Scientist: Our target is a gene transfer agent family protein from Candidatus Colimorpha enterica, possibly just one domain of it: MTAADTKGLEIPDCVIPLCINGKEFRLYATSGLSDTLVALAEEAVRLSVLTKDGNRSSVTVKFLERAIDGILGDGAVDGIFGEREPDICGLCDIVTYIAAEFADYGKMRLDRMARIGGDAE

The starting binder is a nanobody, numbered sequentially along its chain: QVQLQESGGGLVQPGGSLRLSCAASGSISSIDILGWYRQVPGKERELVATIDSDDDTDFADSARGRFTISRGNAKNTVYLQMNNLKPEDTAVYYCWSLTFRGHFSTTWGQGTQVTVSS

Folding the sequences together gives this model.
Amino acid sequence: MTAADTKGLEIPDCVIPLCINGKEFRLYATSGLSDTLVALAEEAVRLSVLTKDGNRSSVTVKFLERAIDGILGDGAVDGIFGEREPDICGLCDIVTYIAAEFADYGKMRLDRMARIGGDAE
Amino acid sequence: QVQLQESGGGLVQPGGSLRLSCAASGSISSIDILGWYRQVPGKERELVATIDSDDDTDFADSARGRFTISRGNAKNTVYLQMNNLKPEDTAVYYCWSLTFRGHFSTTWGQGTQVTVSS
């Protein structure tokens, strides 16, 4: 049996295109991404209670930078912010955007399945 | 796999000092943050202090000015110097590590008891 005789499903890599401050990124919607985003948000909240001399701690900023680079690719945060220093608000906005785009992608796939069954009602 | 081992806990009088140690082993090159939590029985663990791979340190309000965190000569060892101890510092202190490159994970030590009592 040759490959030409076999009709199969190629399981696609789920890639969600993102645009952040005019920069394009590819979000790989792996099975662990949802858990990663939840854990990231929970840990950022926990770290945010720390301060340095009474000011907002740098550990939360550094954590978010590294986590976003882990999700979007090395250097992503630097590309988004350019010459500006990353700040907590901008980094949180990026995480929120990623989570929203991932959720919308999942909803779109479920809506497609619901259309298969829609004639029954 | 990261393993953490604490030492240095004990009994001390109010106003005294203790130095806690944490030795990390295993996949230590993946560790992004090392730090200390503490837990009073019946309460949730609370974060006390952290040190990152650049040796930047951050503290909870309850610890600032009294505690310092530092790295030993080997990058896999972290110290929590606790000065001017108060009865409310009595807790089990846990060394804790955070890795967030590739896979998000946390690892906890077994804990060491600190008791501040006259």
């Amino acid at each position: 049996m040759t490959a030409a005789d076999t009709k199969g499903l190629e399981i696609p890599d789920c890639v969600i295109p993102l645009c952040i401050n005019g920069k394009e990124f590819r979000l790989y919607a792996t099975s662990g991404l949802s858990d990663t985003l939840v854990a990231l948000a929970e840990e950022a909240v926990r770290l945010s209670v720390l301060t340095k001399d009474g000011n907002r701690s740098s550990v939360t900023v550094k954590f978010l930078e590294r986590a976003i680079d882990g999700i979007l690719g090395d250097g992503a945060v630097d590309g988004i912010f350019g010459e500006r220093e990353p700040d907590i608000c901008g980094l949180c906005d990026i995480v929120t955007y990623i989570a929203a785009e991932f959720a919308d992608y999942g909803k779109m796939r479920l809506d497609r399945m619901a259309r298969i069954g829609g004639d029954a009602e | 796999q990261v393993q953490l081992q604490e030492s240095g806990g004990g009994l001390v009088q109010p106003g005294g000092s203790l130095r806690l140690s944490c030795a990390a082993s295993g996949s230590i090159s993946s560790i992004d943050i090392l730090g200390w939590y503490r837990q009073v029985p019946g309460k949730e663990r609370e974060l006390v202090a952290t040190i990152d791979s650049d040796d930047d340190t951050d503290f909870a309000d309850s610890a600032r000015g009294r505690f310092t965190i530092s790295r030993g000569n080997a990058k896999n060892t972290v110290y929590l110097q606790m000065n001017n101890l108060k009865p409310e510092d009595t807790a089990v202190y846990y060394c804790w590590s955070l890795t967030f490159r590739g896979h998000f994970s946390t690892t906890w030590g077994q804990g060491t008891q600190v008791t501040v009592s006259s």

How does it sit?

Colleague: Every structure and binding outcome here comes from a computer model, and none is measured. The nanobody lies against a mostly helical surface. Its Ile33, Leu98, Phe100 and Phe104 cover a hydrophobic patch around the target's Val59 and Phe63. Its Asp52, Asp54 and Asp56 pair with target Lys62, its Asp32 pairs with target Arg66, and its Asp58 hydrogen-bonds near the end of a target loop. This design is our first baseline.

Scientist: What does F104Y do in CDR3?

Colleague: It is predicted to be neutral, so the baseline stays. Tyrosine keeps phenylalanine's contacts with target Ala39, Glu43 and Phe63 and adds a hydrogen bond to Glu43. That bond may only repay the cost of taking both groups out of water.

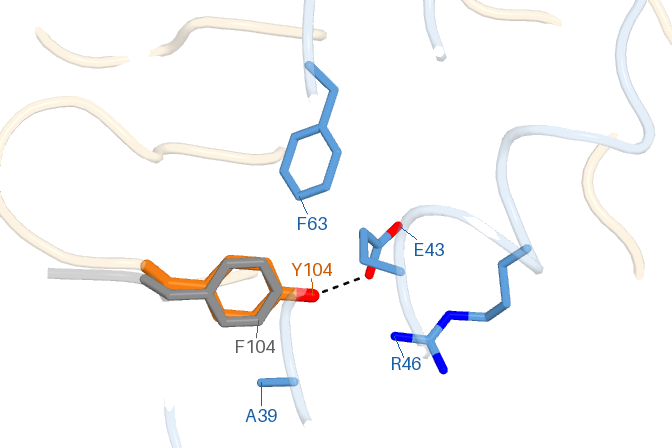
F104Y beside target Ala39, Glu43 and Phe63, with the old side chain gray, the new one orange and target residues blue. Here and below, any dashes link polar atoms that lie close in one sampled model; the text follows the consensus of the predictions, so the two can differ.

Scientist: And I33N, in CDR1?

Colleague: The modelled interaction gets weaker. Isoleucine rests against target Val59, whereas asparagine only grazes Val59, Phe63 and Arg66. The binder's Phe100 also loses target Phe63. A polar amide probably makes a poor cover for this greasy surface.

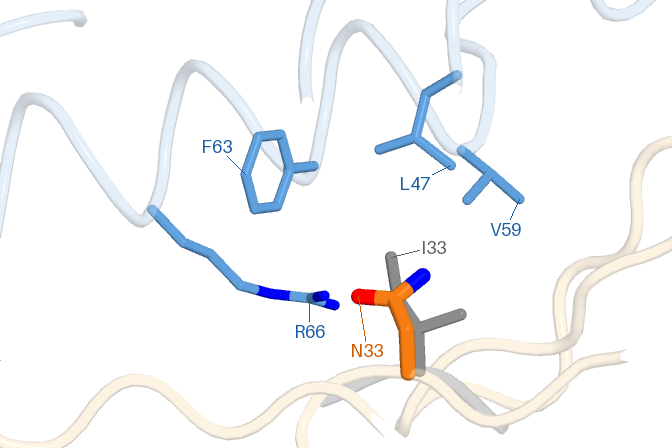
I33N with target Val59, Phe63 and Arg66.

Scientist: How about T57V in CDR2?

Colleague: Computed binding is essentially unchanged, and threonine stays. Both side chains merely brush target Lys52, so swapping a hydroxyl for a methyl seems to have little to act on.

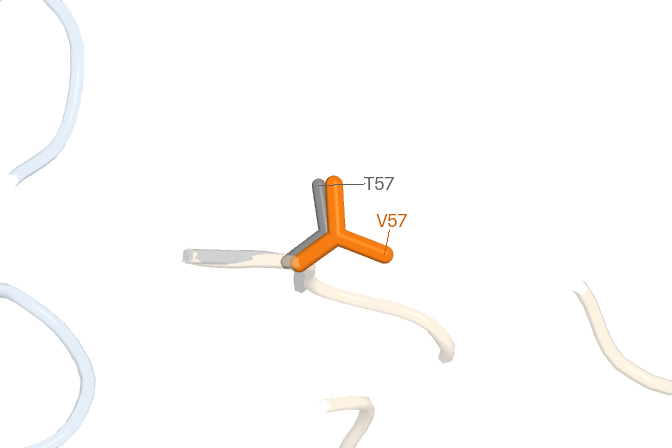
T57V, with no target residue near enough to draw.

Scientist: What about its neighbor, with D58R?

Colleague: That candidate brings a large predicted loss. Aspartate lies against target Leu50 and Val59, hydrogen-bonding to Ser57 and the backbone of Val59. With arginine, the model finds no reliable placement for the binder. A long, positive side chain is presumably a poor substitute for a compact hydrogen-bond acceptor.

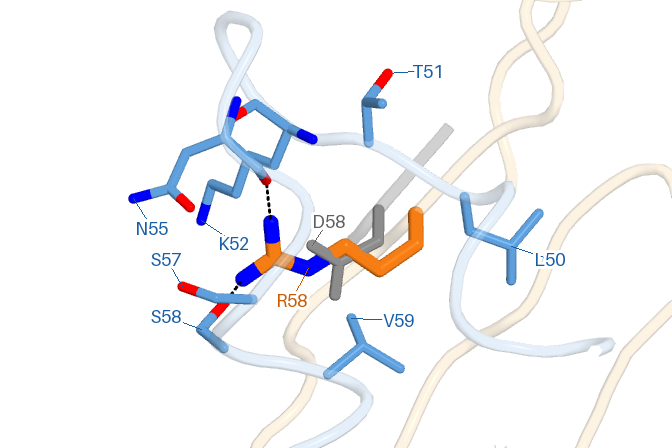
D58R with target Leu50, Ser57 and Val59.

Scientist: What happens with F104L?

Colleague: Computed binding goes up, and this becomes the baseline. Leucine keeps target Ala39, Glu43 and Phe63 and also reaches Leu40. Elsewhere, binder Ile33 gains target Leu47 and Phe63, binder Asp58 gains Thr51, and binder Phe100 leaves Phe63 and Arg66. The smaller, branched side chain may let the surfaces settle together more closely than either ring does.

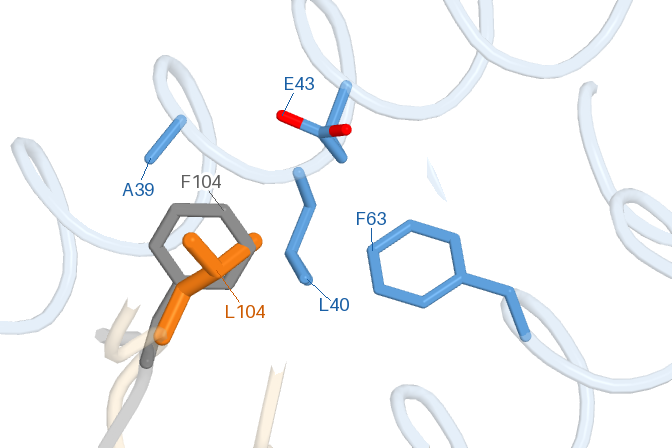
F104L with target Ala39, Leu40, Glu43 and Phe63.

Scientist: With Leu104 in place, how does D58Y fare?

Colleague: The modelled interaction weakens. In this baseline, aspartate hydrogen-bonds to target Ser57 and Ser58 and to the backbone of Ser58 and Val59. Tyrosine keeps the surrounding packing and adds Lys52, but makes none of those bonds, and binder Ile33 loses target Val59. Extra surface apparently cannot replace the polar network.

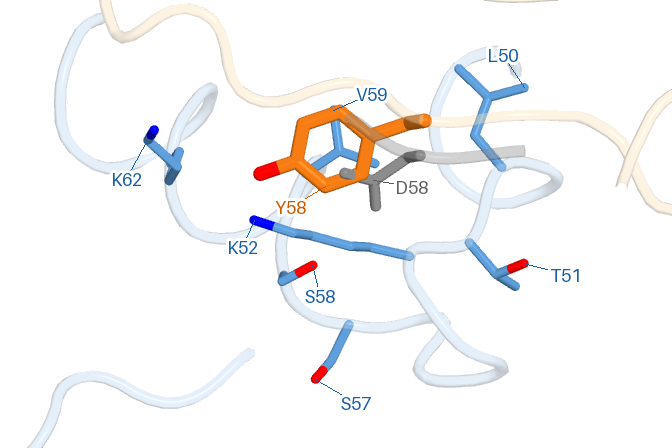
D58Y with target Lys52, Ser57, Ser58 and Val59.

Scientist: And L98Y in CDR3?

Colleague: It is predicted to be strongly deleterious. Leucine sits against target Glu43 and Phe63. Tyrosine hydrogen-bonds to Glu43 and touches Leu47 but gives up Phe63, while the binder's Ile33, Asp58 and Phe100 all lose contacts. The ring may be too bulky to fit without disturbing the rest of the interface.

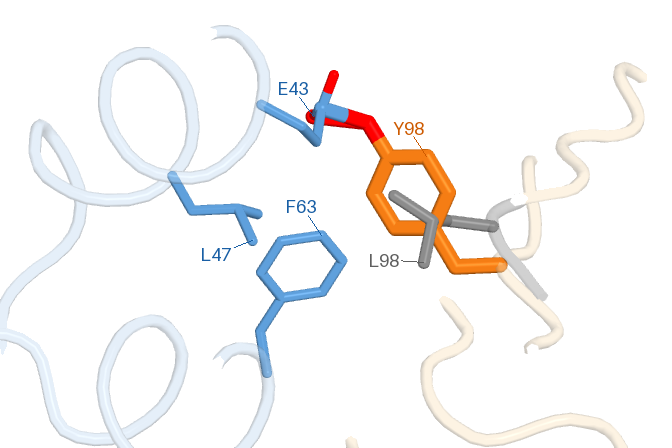
L98Y with target Glu43, Leu47 and Phe63.

Scientist: What does D32Y do in CDR1?

Colleague: Computed binding falls sharply. Aspartate is only just in reach of target Arg66 in this baseline, and tyrosine lies against both Arg66 and Phe63. Farther away, however, binder Asp56 loses a salt bridge to target Lys52, and binder Asp58 loses its bond to the Ser58 backbone. The ring may gain its local contacts by shifting the binder off the loop.

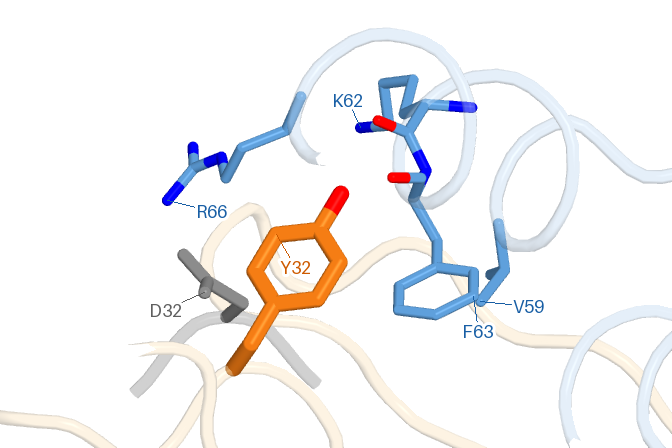
D32Y with target Phe63 and Arg66.

Scientist: What comes of I33T?

Colleague: A large predicted loss. Isoleucine now spans target Leu47, Val59 and Phe63, and the threonine candidate has no dependable docking position. Threonine keeps the branching but is shorter and more polar. Together with asparagine, it suggests that this site needs a substantial hydrophobic side chain.

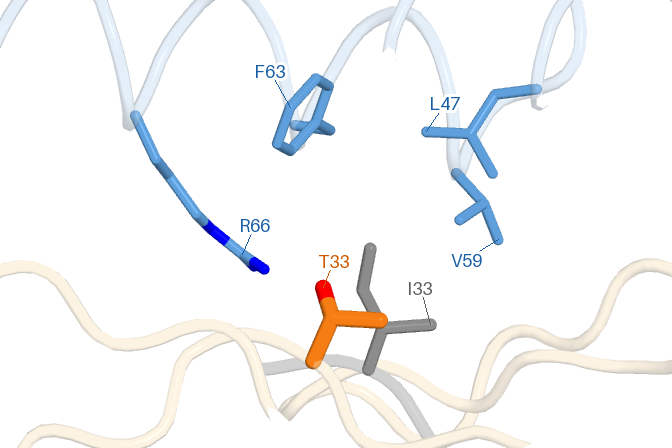
I33T with target Leu47, Val59 and Phe63.

Scientist: How does D58F do?

Colleague: The modelled interaction gets much weaker, and the model cannot place the binder with confidence. Phenylalanine's ring cannot reproduce aspartate's hydrogen bonds to the target serines and backbone, which is a likely cause.

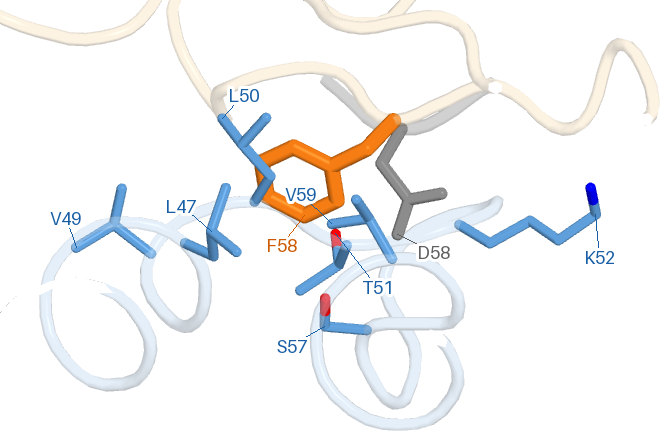
D58F laid onto the earlier design's pose, with target Leu50, Ser57 and Val59.

Scientist: And D58N?

Colleague: Computed binding goes down. Asparagine retains target Leu50, Val59 and the hydrogen bond to Ser57, but loses the bonds to Ser58 and the backbone. Binder Ile33 also slips off Val59. Since the shape is almost the same, the negative charge or the second accepting oxygen probably matters.

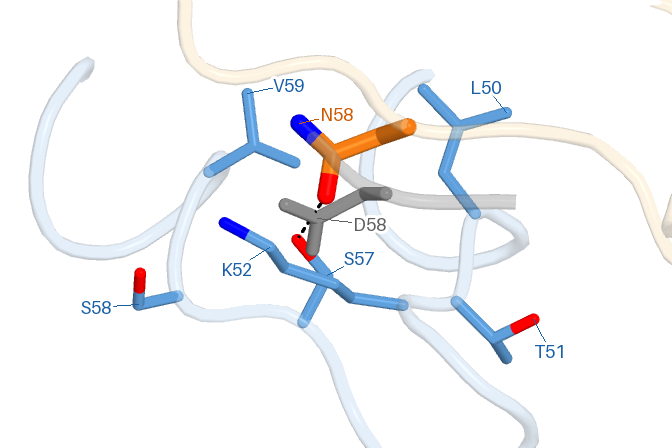
D58N with target Leu50, Ser57, Ser58 and Val59.

Scientist: What about D58L?

Colleague: That change is predicted to be severely deleterious, leaving no trustworthy pose. Leucine branches like aspartate but has no oxygens to offer target Ser57, Ser58 or the backbone. Even beside Leu50 and Val59, hydrophobic packing alone seems insufficient.

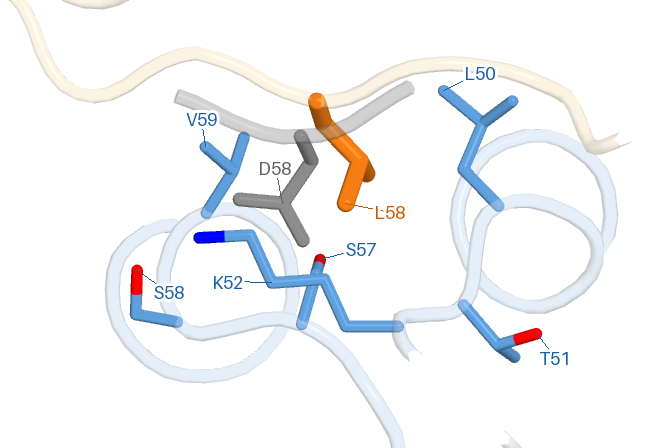
D58L with target Leu50, Ser57, Ser58 and Val59.

Scientist: In CDR3, what does F100M do?

Colleague: It gives a large predicted loss. The baseline's phenylalanine lies among target Thr36, Leu40, Ala67 and Gly70. Methionine goes to Phe63 and Arg66 instead, and binder Ile33 loses all three of its hydrophobic partners. The rigid ring may hold CDR3 in a way that a flexible chain cannot.

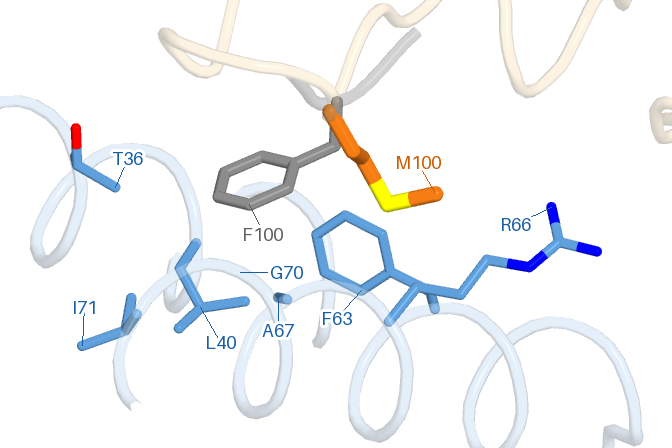
F100M with target Thr36, Leu40, Phe63, Arg66 and Ala67.

Scientist: And H103G, in the same loop?

Colleague: Computed binding drops steeply. Histidine only skims target Thr36 and glycine makes no lasting contact, so direct contacts explain little. Binder Phe100 shifts onto target Phe63 and Arg66, and binder Ile33 loses Leu47 and Val59. Glycine may loosen the loop that positions these side chains.

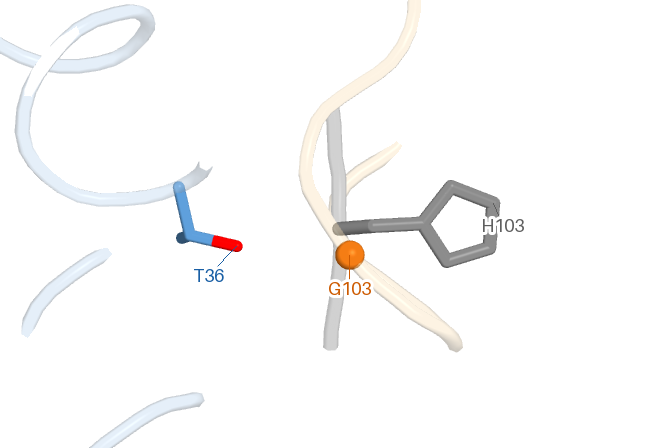
H103G with target Thr36.

Scientist: How does L98F turn out?

Colleague: The modelled interaction is weaker. Phenylalanine keeps target Phe63 but loses Glu43. Although binder Tyr37 picks up Glu43 and Arg46, binder Ile33 loses Leu47 and Val59, and binder Asp54 loses its salt bridge to Lys62. As with tyrosine, a ring here seems to unsettle the fit.

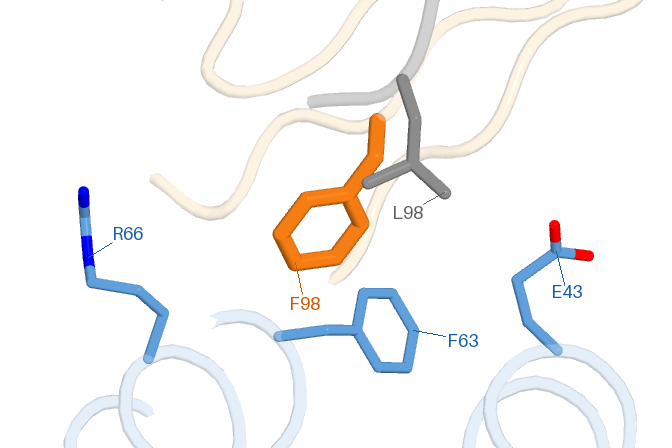
L98F with target Glu43 and Phe63.

Scientist: What about D54W in CDR2?

Colleague: There is no clear predicted gain or loss, so the baseline stands. Aspartate's salt bridge to target Lys62 disappears, and tryptophan has only a glancing contact with Asp74. The binder also adopts a different pose, so this tie says little about whether tryptophan fits the original one.

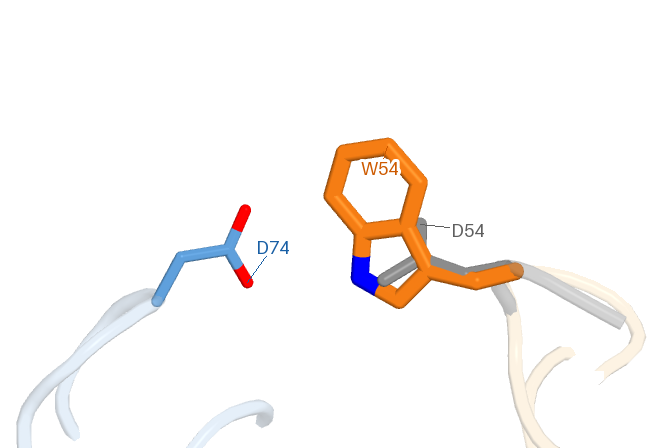
D54W with target Asp74, the old binder laid onto the new pose.

Scientist: And D52N?

Colleague: It is predicted to be beneficial and becomes the baseline. Aspartate forms a salt bridge with target Lys62, whereas asparagine rests on Val59. Binder Asp56 now packs against Lys62 and binder Asp32 against Phe63, though some contacts go, including binder Ser53's hydrogen bond to Arg66. With three aspartates around one lysine, neutralizing one may ease repulsion and make it cheaper to bury next to Val59.

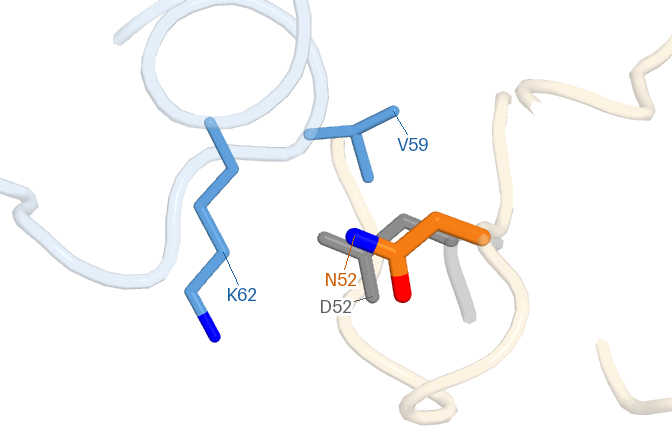
D52N with target Val59 and Lys62.

Scientist: With Asn52 in place, what does D58Y do?

Colleague: Computed binding goes down a long way. Aspartate here hydrogen-bonds to target Ser58 and the backbone of Val59 and Thr60, and with tyrosine no convincing pose emerges. Those bonds appear important in this baseline too.

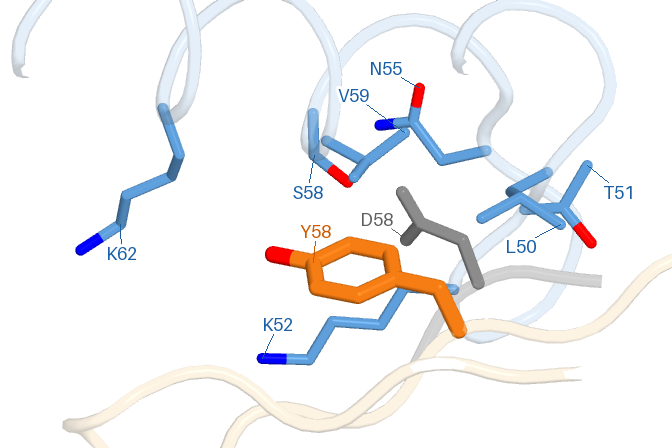
D58Y with target Leu50, Ser58 and Val59.

Scientist: Which design comes out best overall?

Colleague: The one carrying F104L and D52N: QVQLQESGGGLVQPGGSLRLSCAASGSISSIDILGWYRQVPGKERELVATINSDDDTDFADSARGRFTISRGNAKNTVYLQMNNLKPEDTAVYYCWSLTFRGHLSTTWGQGTQVTVSS

Its predicted binding is far stronger than the starting design's, though confidence in the modelled interface is only moderate.

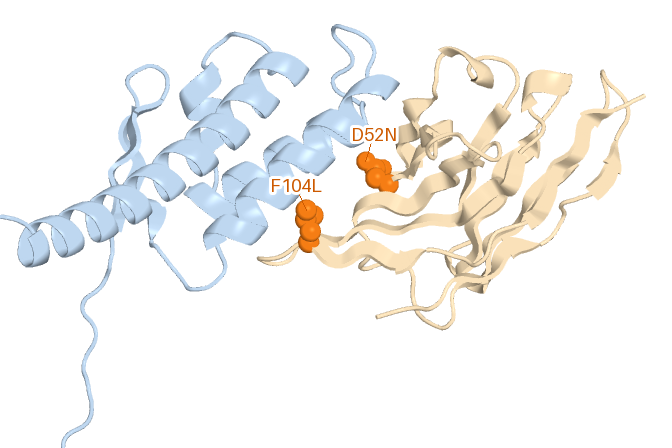
The final complex, with the target pale blue, the binder pale orange and the changed side chains as orange spheres.

Scientist: So what does this target want from a binder?

Colleague: The predictions favor well-fitted hydrophobic side chains over the target's Leu40, Leu47, Val59 and Phe63. On the binder, that means isoleucine at 33, leucine at 98 and 104, and phenylalanine at 100. They also favor Asp58 as a compact, charged acceptor for the target's serines and backbone near Val59, since every replacement tried lowers computed binding. Around target Lys62 and Arg66, they favor keeping binder Asp56 and Asp32, with a neutral asparagine at 52.

They argue against rings at binder positions 32, 58 and 98, small polar residues at 33, methionine at 100 and glycine at 103. An added hydrogen bond or contact is no guarantee of a predicted gain, especially when it costs the packing of Ile33 or the bonds of Asp58.